The starting design is an 85-residue minibinder, two helices joined by a long loop, and the prediction cannot place it reliably on its target, a DUF3077 domain-containing protein from a Candidatus Competibacteraceae bacterium.

Target sequence: MTDHSNSNPGRKPVAEMPLPPTQEPGCGDLHQARITLEHELGLAQHASRSAVDILQQALYLMQQIESGNKPTKLLSTVADHIRSALALLDNEVTRD

Starting design: MSRKIRRFKEIIKAISSVLIPELDALIPEYQKPESGDKESGGESEGANEKPKKKPISRLEKIFETAISMLRYYQKFLKEERREAR

Here is the predicted structure of the unmutated complex.
Amino acid sequence: MTDHSNSNPGRKPVAEMPLPPTQEPGCGDLHQARITLEHELGLAQHASRSAVDILQQALYLMQQIESGNKPTKLLSTVADHIRSALALLDNEVTRD
Amino acid sequence: MSRKIRRFKEIIKAISSVLIPELDALIPEYQKPESGDKESGGESEGANEKPKKKPISRLEKIFETAISMLRYYQKFLKEERREAR
């Protein structure tokens, strides 16, 4: 947890938007909007990563079922995995 | 919000419209009684049908496409998040 200025080579000052005070009543509002956006994008990133992990598990199970290494009854588990992944992604789609 | 995010969402929705119905149609065919008529002899008799030729291979390709698109989406979100910081 780093709260300031420790940004070594990984940070670009350009990512900050030090908007000159042109017409906004306060630069703090733009800063808060950017923080909120970064947070929302982080939530979407976590949801998308969880969805990919779930879909990869589903793909693995289907491959194992095709090879005969796992029973075909697991296809319903594959379907549940797919539905869970799509539900996570649908949450992000409706988040706007 | 960029139009790229909306296009990704539309693409993912289209893929799910194919994946879910195909899997729902496939599951009952595979869940016929696996303790079927002839348990000896193994899967060649117990399977009786070889639905694995078309439906499973097609689902795997749809899966791989969906995963690739989600990875593009993740990469896009990572860049947007990095720029928002």
């Amino acid at each position: 947890m780093t709260d300031h200025s420790n940004s070594n080579p990984g940070r670009k000052p350009v990512a900050e938007m030090p908007l000159p005070p042109t017409q906004e009543p306060g630069c703090g509002d733009l800063h808060q909007a950017r923080i909120t956006l970064e947070h929302e994008l982080g939530l979407a990133q976590h949801a998308s990563r969880s969805a990919v992990d779930i879909l990869q598990q589903a793909l693995y199970l289907m491959q194992q079922i095709e090879s005969g290494n796992k029973p075909t009854k697991l296809l319903s588990t594959v379907a549940d995995h797919i539905r869970s992944a799509l539900a996570l992604l649908d949450n992000e789609v409706t988040r706007d | 919000m960029s139009r790229k995010i909306r296009r990704f969402k539309e693409i993912i929705k289209a893929i799910s419209s194919v994946l879910i119905p195909e899997l729902d149609a496939l599951i009952p065919e595979y869940q016929k009684p696996e303790s079927g008529d002839k348990e000896s002899g193994g899967e060649s008799e117990g399977a009786n049908e070889k639905p694995k030729k078309k439906p499973i291979s097609r689902l795997e390709k749809i899966f791989e496409t969906a995963i690739s698109m989600l990875r593009y989406y993740q990469k896009f979100l990572k860049e947007e998040r990095r720029e928002a910081r």

Nothing here is measured: structures and binding effects alike are computed. Each trial changes the binder and compares it with the parent, the best design so far.

## Trial 1: positions 12, 59 and 70

What is the expected effect of p.Ile12Met/p.Leu59Gln/p.Leu70Lys on binding?

Prediction: Weaker binding. Binder position 12 in the first helix stays hydrophobic, while two leucines in the second turn polar. Neither design docks convincingly, so contacts cannot explain the drop.

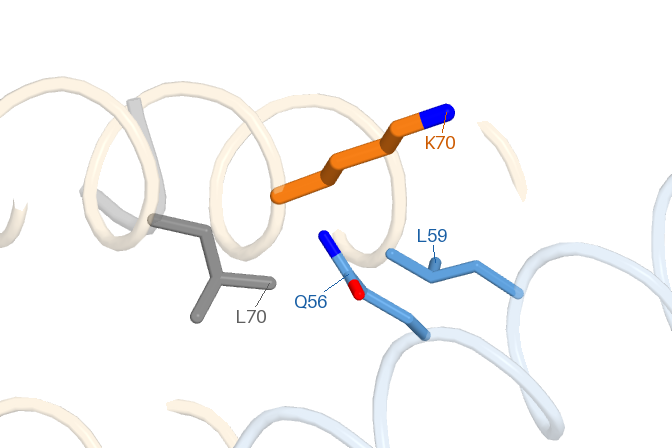
p.Leu70Lys near target Gln56 and Leu59, with the old binder laid onto the new pose; close-ups show old side chains gray, new ones orange and target residues blue. Throughout, dashed lines are the polar contacts of just the one model drawn; the text follows the consensus of the predictions, so the two can differ.

## Trial 2: positions 56, 57 and 84

Would I regret ordering p.Ile56Leu/p.Ser57Thr/p.Ala84Gly?

Prediction: Probably; modelled binding gets worse. The changes sit at the two ends of the binder's second helix. Glycine tends to loosen helices, but with placement still uncertain, the cause is unknown.

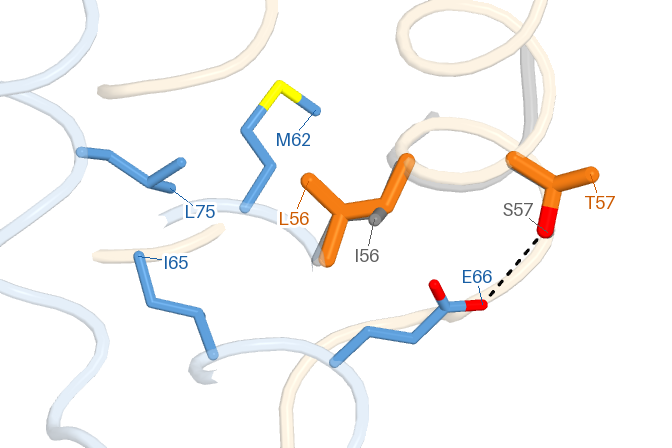
p.Ile56Leu/p.Ser57Thr with target Met62, Ile65, Glu66 and Leu75.

## Trial 3: positions 78, 82 and 85

Would you expect p.Lys78Tyr/p.Arg82Lys/p.Arg85Lys to destabilise the complex?

Prediction: No, stability likely stays about the same. Near the binder's C-terminus, one positive charge gives way to an aromatic ring and two others are preserved. There is still no dependable interface to interpret.

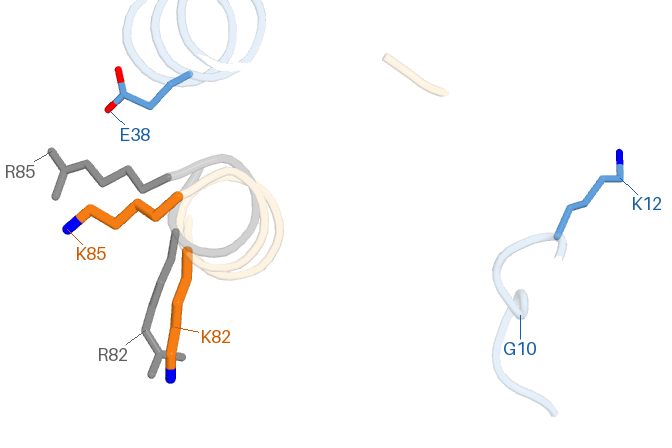
p.Arg82Lys/p.Arg85Lys with target Gly10, Lys12 and Glu38.

## Trial 4: positions 60, 73 and 78

Is p.Glu60Ile/p.Tyr73Phe/p.Lys78Gln worse at binding than the parent?

Prediction: No, it is computed to be better, and the binder now settles into a defined position. In its second helix, Ile60 rests against target Leu59, Met62, Gln63 and Glu66. Phe73 makes no consistent contact, and Gln78 only grazes target Gln45.

Replacing an acid with a hydrophobe plausibly suits a greasy patch bordered by a glutamate, though no change is tested alone. All three carry forward.

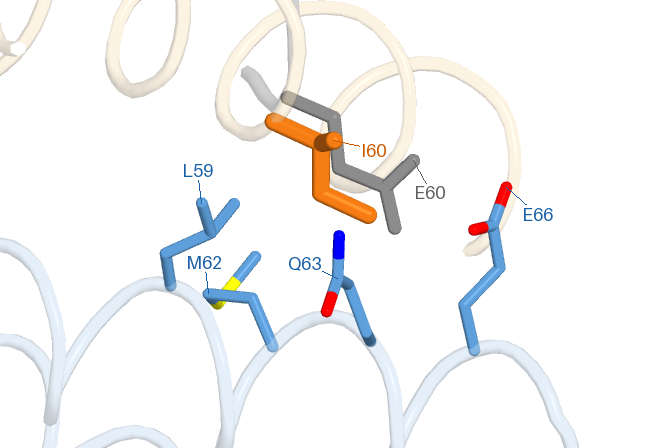
p.Glu60Ile with target Leu59, Met62, Gln63 and Glu66.

## Trial 5: position 64

Is p.Glu64Gln better, worse or the same as the parent?

Prediction: About the same. Both side chains lie against target Leu59 from the binder's second helix, suggesting that this contact does not depend on charge. Glu64 stays.

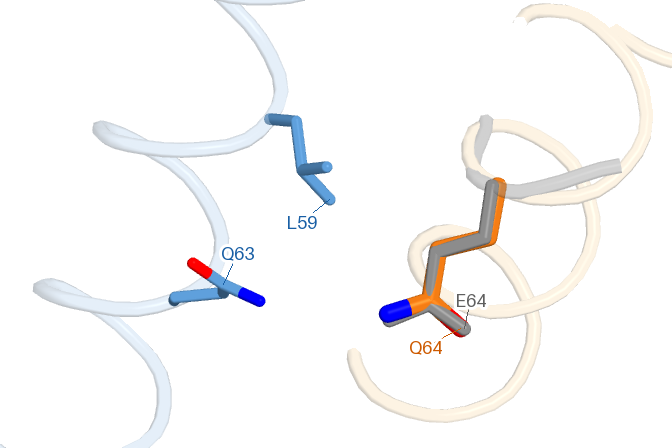
p.Glu64Gln with target Leu59 and Gln63.

## Trial 6: position 63

What should p.Phe63Leu do to binding?

Prediction: It is expected to enhance binding greatly. Binder Phe63, in the second helix, meets target Ala58, Leu59, Met62, Val78 and Ile82. Leucine keeps Ala58, Leu59 and Ile82, and binder Leu19 now reaches target Ile82 too.

The smaller residue touches less yet fares better, perhaps because it lets both binder helices settle against this hydrophobic surface. Leu63 carries forward.

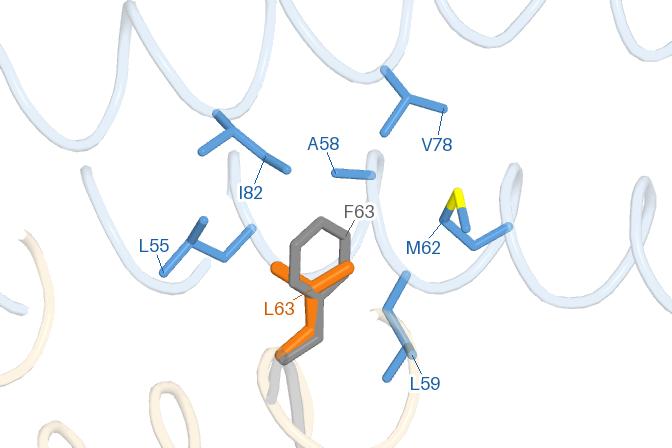
p.Phe63Leu with target Leu55, Ala58, Leu59, Met62, Val78 and Ile82.

## Trial 7: position 85

Is p.Arg85Gln an order I'd regret?

Prediction: Not really; modelled binding is essentially unchanged. The binder's terminal Arg85 touches target Glu38 and hydrogen-bonds through its backbone to target Arg34. Glutamine merely brushes Arg34, so those contacts appear dispensable. The parent stays.

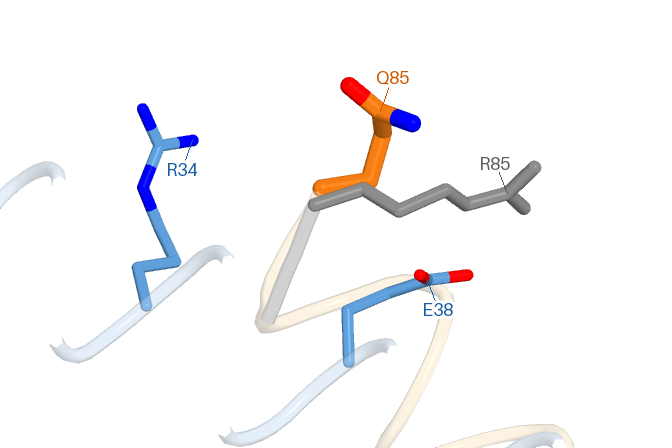
p.Arg85Gln with target Arg34 and Glu38.

## Trial 8: positions 61 and 85

Would p.Lys61Arg/p.Arg85Gln destabilise the complex?

Prediction: No, stability is likely similar. Binder position 61, in the second helix, has no lasting target contact either way. Gln85 this time hydrogen-bonds to target Glu38, suggesting a terminus that can rearrange at little cost. Neither change is kept.

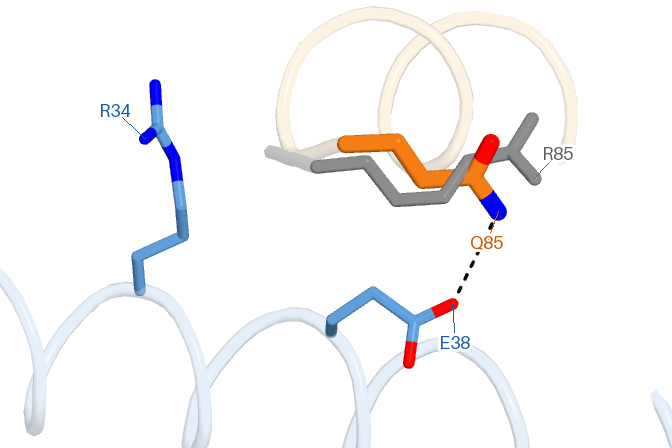
p.Arg85Gln, from the double variant, with target Arg34 and Glu38.

## Trial 9: positions 12 and 80

Does p.Ile12Leu/p.Glu80Leu bind worse than the parent?

Prediction: Yes, it is modelled as worse. Binder Ile12 spans target Leu89 and Val93, whereas leucine keeps only Val93. In the second helix, Leu80 makes firmer contact with target Leu41 than glutamate does, but binder Ile5 loses that same partner and binder Gln74 loses a hydrogen bond to target Ser48.

The added hydrophobic contact may come at the expense of existing ones; either change could be responsible.

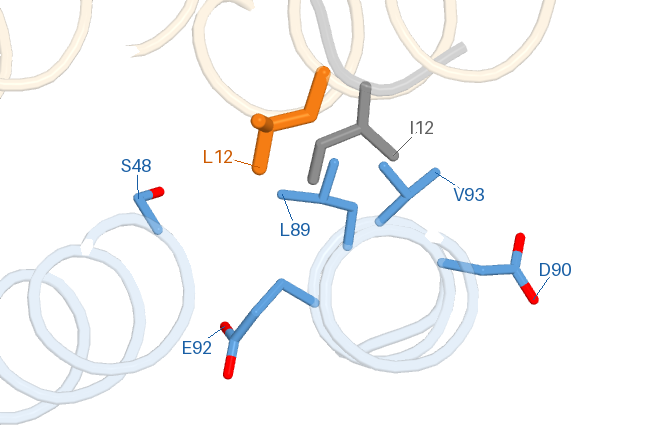
p.Ile12Leu with target Ser48, Leu89, Asp90, Glu92 and Val93.

## Trial 10: positions 27, 30 and 71

How does p.Ile27Met/p.Tyr30Gln/p.Arg71Leu compare with the parent?

Prediction: About the same. Late in the binder's first helix, Met27 keeps target Leu75 and exchanges Ala79 for Ser76, while Gln30 gives up the tyrosine's contact with Leu75. Binder Leu71 touches target Val52 as arginine does. These positions may be tolerant, or the effects may cancel. The parent stays.

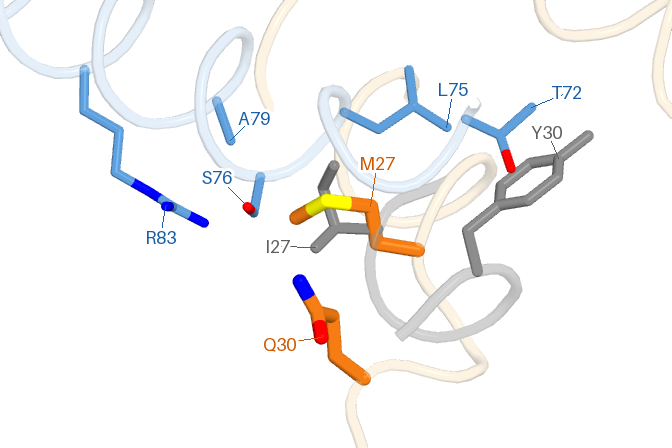
p.Ile27Met/p.Tyr30Gln with target Thr72, Leu75, Ser76, Ala79 and Arg83.

## Trial 11: positions 19 and 57

What effect is expected from p.Leu19Val/p.Ser57Pro?

Prediction: Stronger binding. In the first helix, binder Val19 keeps target Leu86 but drops Ile82. Pro57 gives up serine's hydrogen bond to target Glu66, while neighbouring binder Ile56 gains target Leu75.

The contacts alone hardly explain the gain. Proline is often comfortable at the start of a helix and may steady the second one here, but its effect is not isolated. Both changes carry forward.

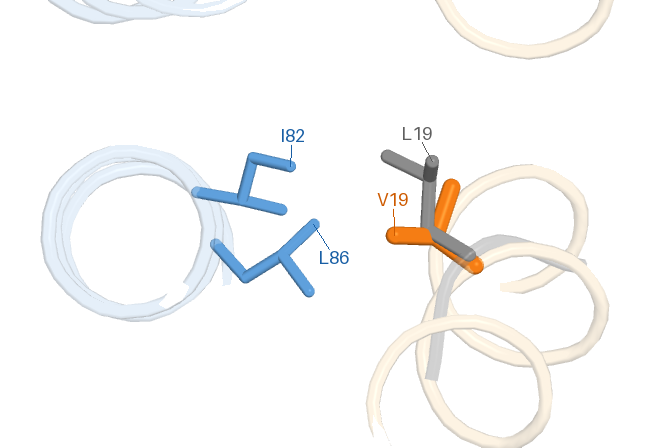
p.Leu19Val with target Ile82 and Leu86.

## Trial 12: positions 11 and 74

Would I regret choosing p.Ile11Gln/p.Gln74Asn?

Prediction: Probably; computed binding gets much worse. Binder position 11, in the first helix, has no regular target contact in either form. Binder Gln74, in the second, hydrogen-bonds to both the side chain and backbone of target Ser48, and asparagine loses the backbone bond.

Being one carbon shorter may leave it out of reach, although losing Ile11 could also disturb the binder's fold.

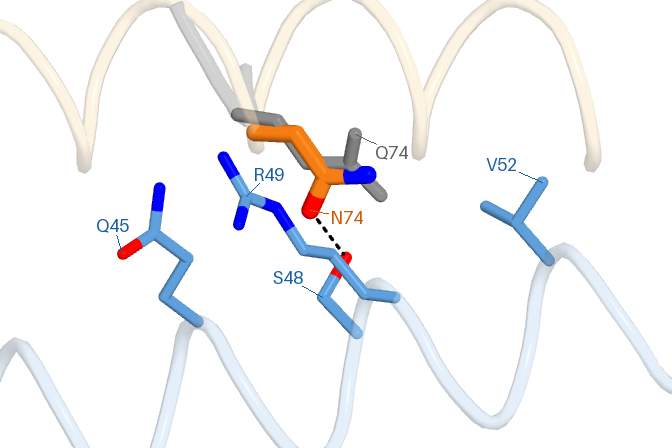
p.Gln74Asn with target Gln45, Ser48, Arg49 and Val52.

## Trial 13: positions 59, 74 and 85

Should p.Leu59Glu/p.Gln74Asn/p.Arg85Gln destabilise the complex?

Prediction: Yes, likely by a large margin. Binder Asn74 again misses the backbone of target Ser48. Binder Glu59 scarcely reaches target Met62, which leucine rests against, and Gln85 only skims target Arg34 and Glu38.

Since p.Arg85Gln alone makes little difference in an earlier parent, the shortened amide and the charge beside a hydrophobic patch are the likelier causes.

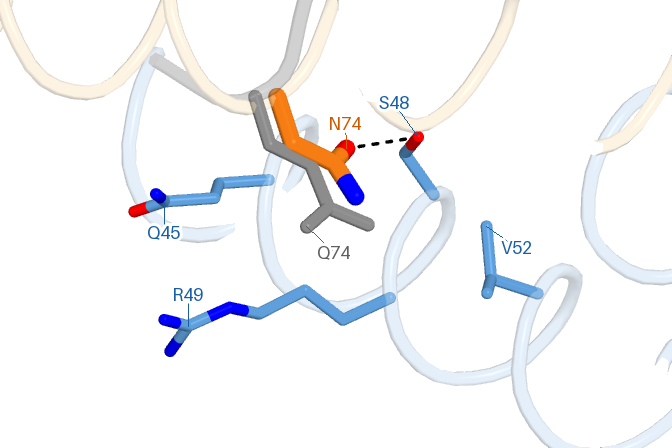
p.Gln74Asn, from the triple variant, with target Gln45, Ser48, Arg49 and Val52.

## Trial 14: positions 9 and 85

Is p.Lys9Tyr/p.Arg85Gln a poorer binder than the parent?

Prediction: Yes, it is expected to be poorer. Binder Lys9, in the first helix, touches target Glu92 and Val93 and hydrogen-bonds to the backbone of Arg95. Tyrosine keeps only Val93, a contact that binder Ile12 and Lys13 both lose. Binder Gln85 retains the backbone bond to target Arg34 but loses Glu38.

Given the earlier tolerance at 85, tyrosine is the stronger suspect: a flexible, positive lysine may better suit the target's acidic C-terminal end.

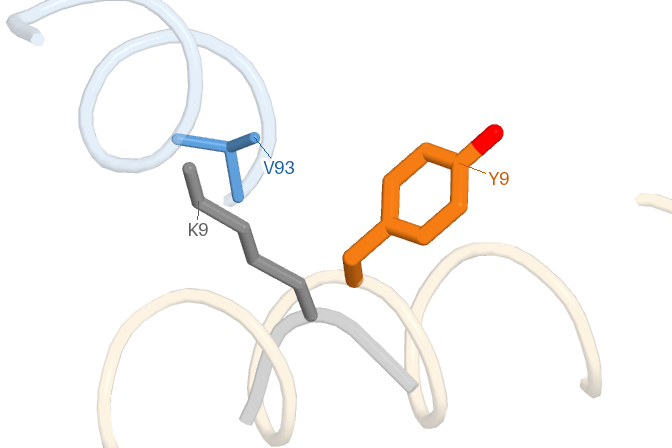
p.Lys9Tyr with target Val93, the old binder laid onto the new pose.

## Trial 15: positions 1, 70 and 71

Is p.Met1Ala/p.Leu70Lys/p.Arg71Glu better, worse or the same?

Prediction: Much worse, and the binder can no longer be placed reliably. In the parent, Met1 touches target Leu37, Leu70 sits against target Val52 and Leu89, and Arg71 also meets Val52.

Burying lysine between hydrophobic residues would be costly, and p.Leu70Lys also features in the decline of trial 1. The lost methionine and reversed charge at 71 may contribute too.

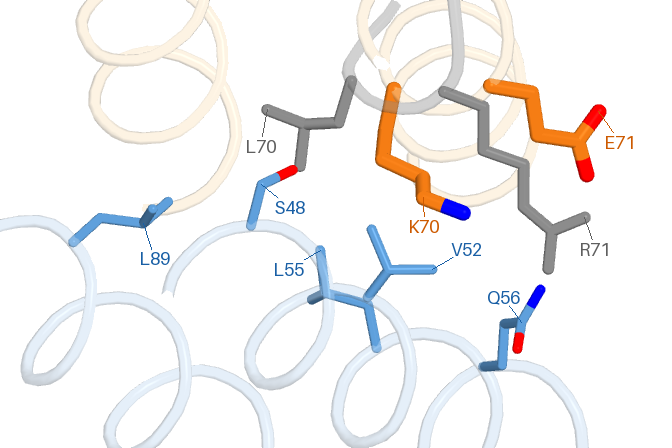
p.Leu70Lys/p.Arg71Glu with target Ser48, Val52, Leu55, Gln56 and Leu89.

## Trial 16: position 23

What is p.Leu23Phe expected to do to binding?

Prediction: Diminish it greatly. Binder Leu23, in the first helix, nestles against target Ala79, Ile82 and Arg83. Phenylalanine keeps Ile82 but shifts toward Met62 and Val78. Far along the same helix, binder Ile5 loses target Glu40 and Leu41, and binder Lys9 loses target Glu92.

Despite some new contacts elsewhere, the ring seems to push the helix out of its favored position.

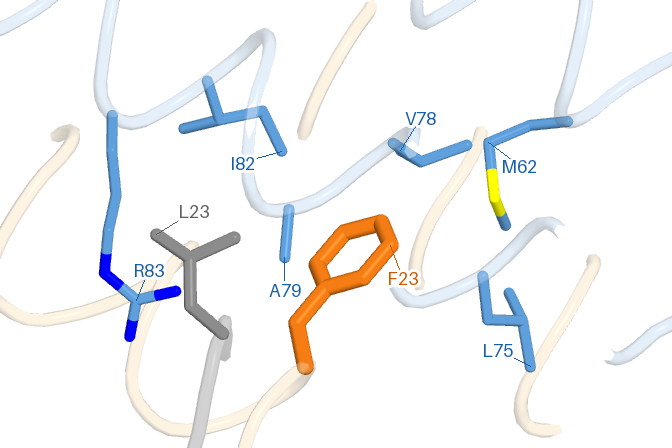
p.Leu23Phe with target Met62, Leu75, Val78, Ala79, Ile82 and Arg83.

## Trial 17: positions 56, 77 and 84

Is p.Ile56Val/p.Leu77Ala/p.Ala84Leu something I'd regret ordering?

Prediction: No, modelled binding improves. Along the binder's second helix, Val56 keeps target Leu75 while releasing Met62 and Glu66, and position 77 moves from target Ala44 to Gln45. Leu84 preserves alanine's backbone bond to target Arg34 and its contacts with Leu37 and Glu38, and now also leans against Arg34.

Elsewhere, binder Ile67 gains target Val52, and the backbone of binder Leu70 bonds to target Ser48. Redistributing bulk may seat the helix better, though credit cannot be divided. All three carry forward.

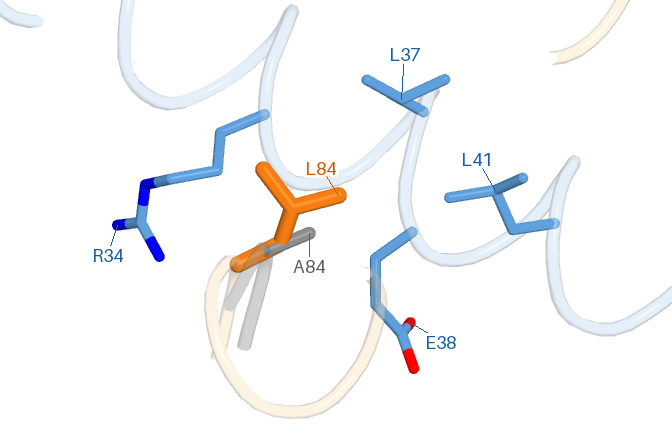
p.Ala84Leu with target Arg34, Leu37, Glu38 and Leu41.

## Trial 18: positions 26, 74 and 75

Would you expect p.Leu26Val/p.Gln74Asn/p.Lys75Val to destabilise the complex?

Prediction: Yes, it is likely destabilised. Binder Val26 keeps leucine's contact with target Leu75, and binder position 75 stays clear of the target. Binder Asn74 retains hydrogen bonds to target Gln45 and Ser48, but loses the bond to the Ser48 backbone and glutamine's snug fit against Gln45, Ser48 and Arg49. Insufficient reach is again a plausible explanation.

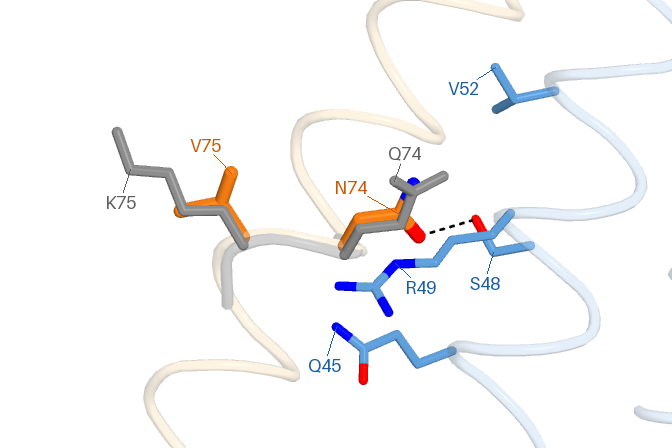
p.Gln74Asn/p.Lys75Val with target Gln45, Ser48, Arg49 and Val52.

## Trial 19: position 56

Is p.Val56Lys worse at binding than the parent?

Prediction: Yes, it is computed to be worse. Binder Val56 sits against target Leu75, while lysine turns to Met62 instead. Binder Leu63 also loses target Met62, and binder Ile67 loses target Val52. A long, charged side chain seems a poor substitute for a compact hydrophobe here.

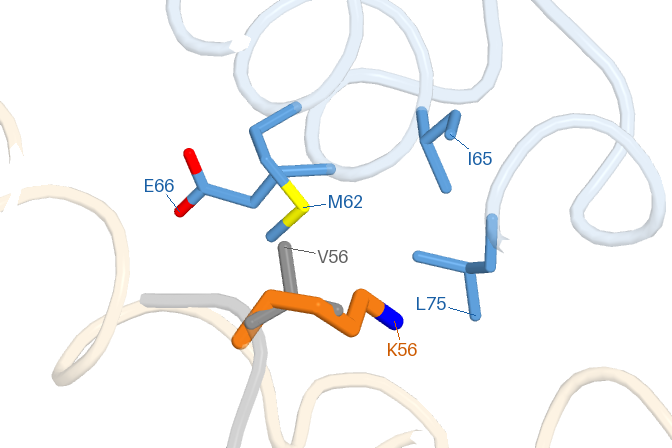
p.Val56Lys with target Met62, Ile65, Glu66 and Leu75.

## What the target wants

The best design comes from trial 17 and combines the changes of trials 4, 6, 11 and 17. It is predicted to bind far better than the start, with a confidently modelled interface.

Final design: MSRKIRRFKEIIKAISSVVIPELDALIPEYQKPESGDKESGGESEGANEKPKKKPVPRLIKILETAISMLRYFQKFAQEERRELR

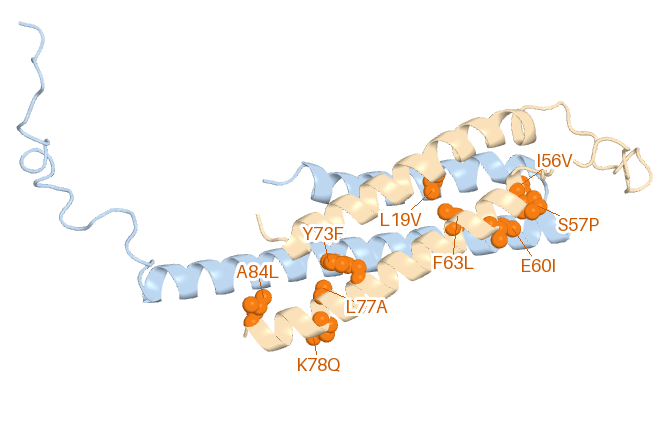
The final complex, with the target pale blue, the binder pale orange and side chains that differ from the start as orange spheres.

The predictions favor medium-sized aliphatic side chains along the target's hydrophobic face. The clearest cases are binder Leu63, against target Met62 and Ile82, and binder Leu23, against target Ala79, Ile82 and Arg83; phenylalanine fares much worse at both. Binder Val56 against target Leu75 is favored over lysine. With less direct evidence, the models also favor hydrophobes at binder Ile12, Leu59, Ile60 and Leu70. Val19, Pro57, Ala77 and Leu84 belong to improved combinations but are never tested alone.

Among polar residues, the predictions favor binder Gln74, long enough to hydrogen-bond to both the side chain and backbone of target Ser48. Every variant with asparagine there fares worse, though always alongside other changes. Lysine appears preferable to tyrosine at binder position 9. Binder Arg81 and Arg85 form salt bridges with target Glu38 in the final model, but charge looks optional at 85, as it does at 64.

The things to avoid, by these predictions, are phenylalanine at 23 or 63, a shorter amide at 74, and charged residues at binder positions 56, 59, 60 and 70, where the target presents hydrophobic surface.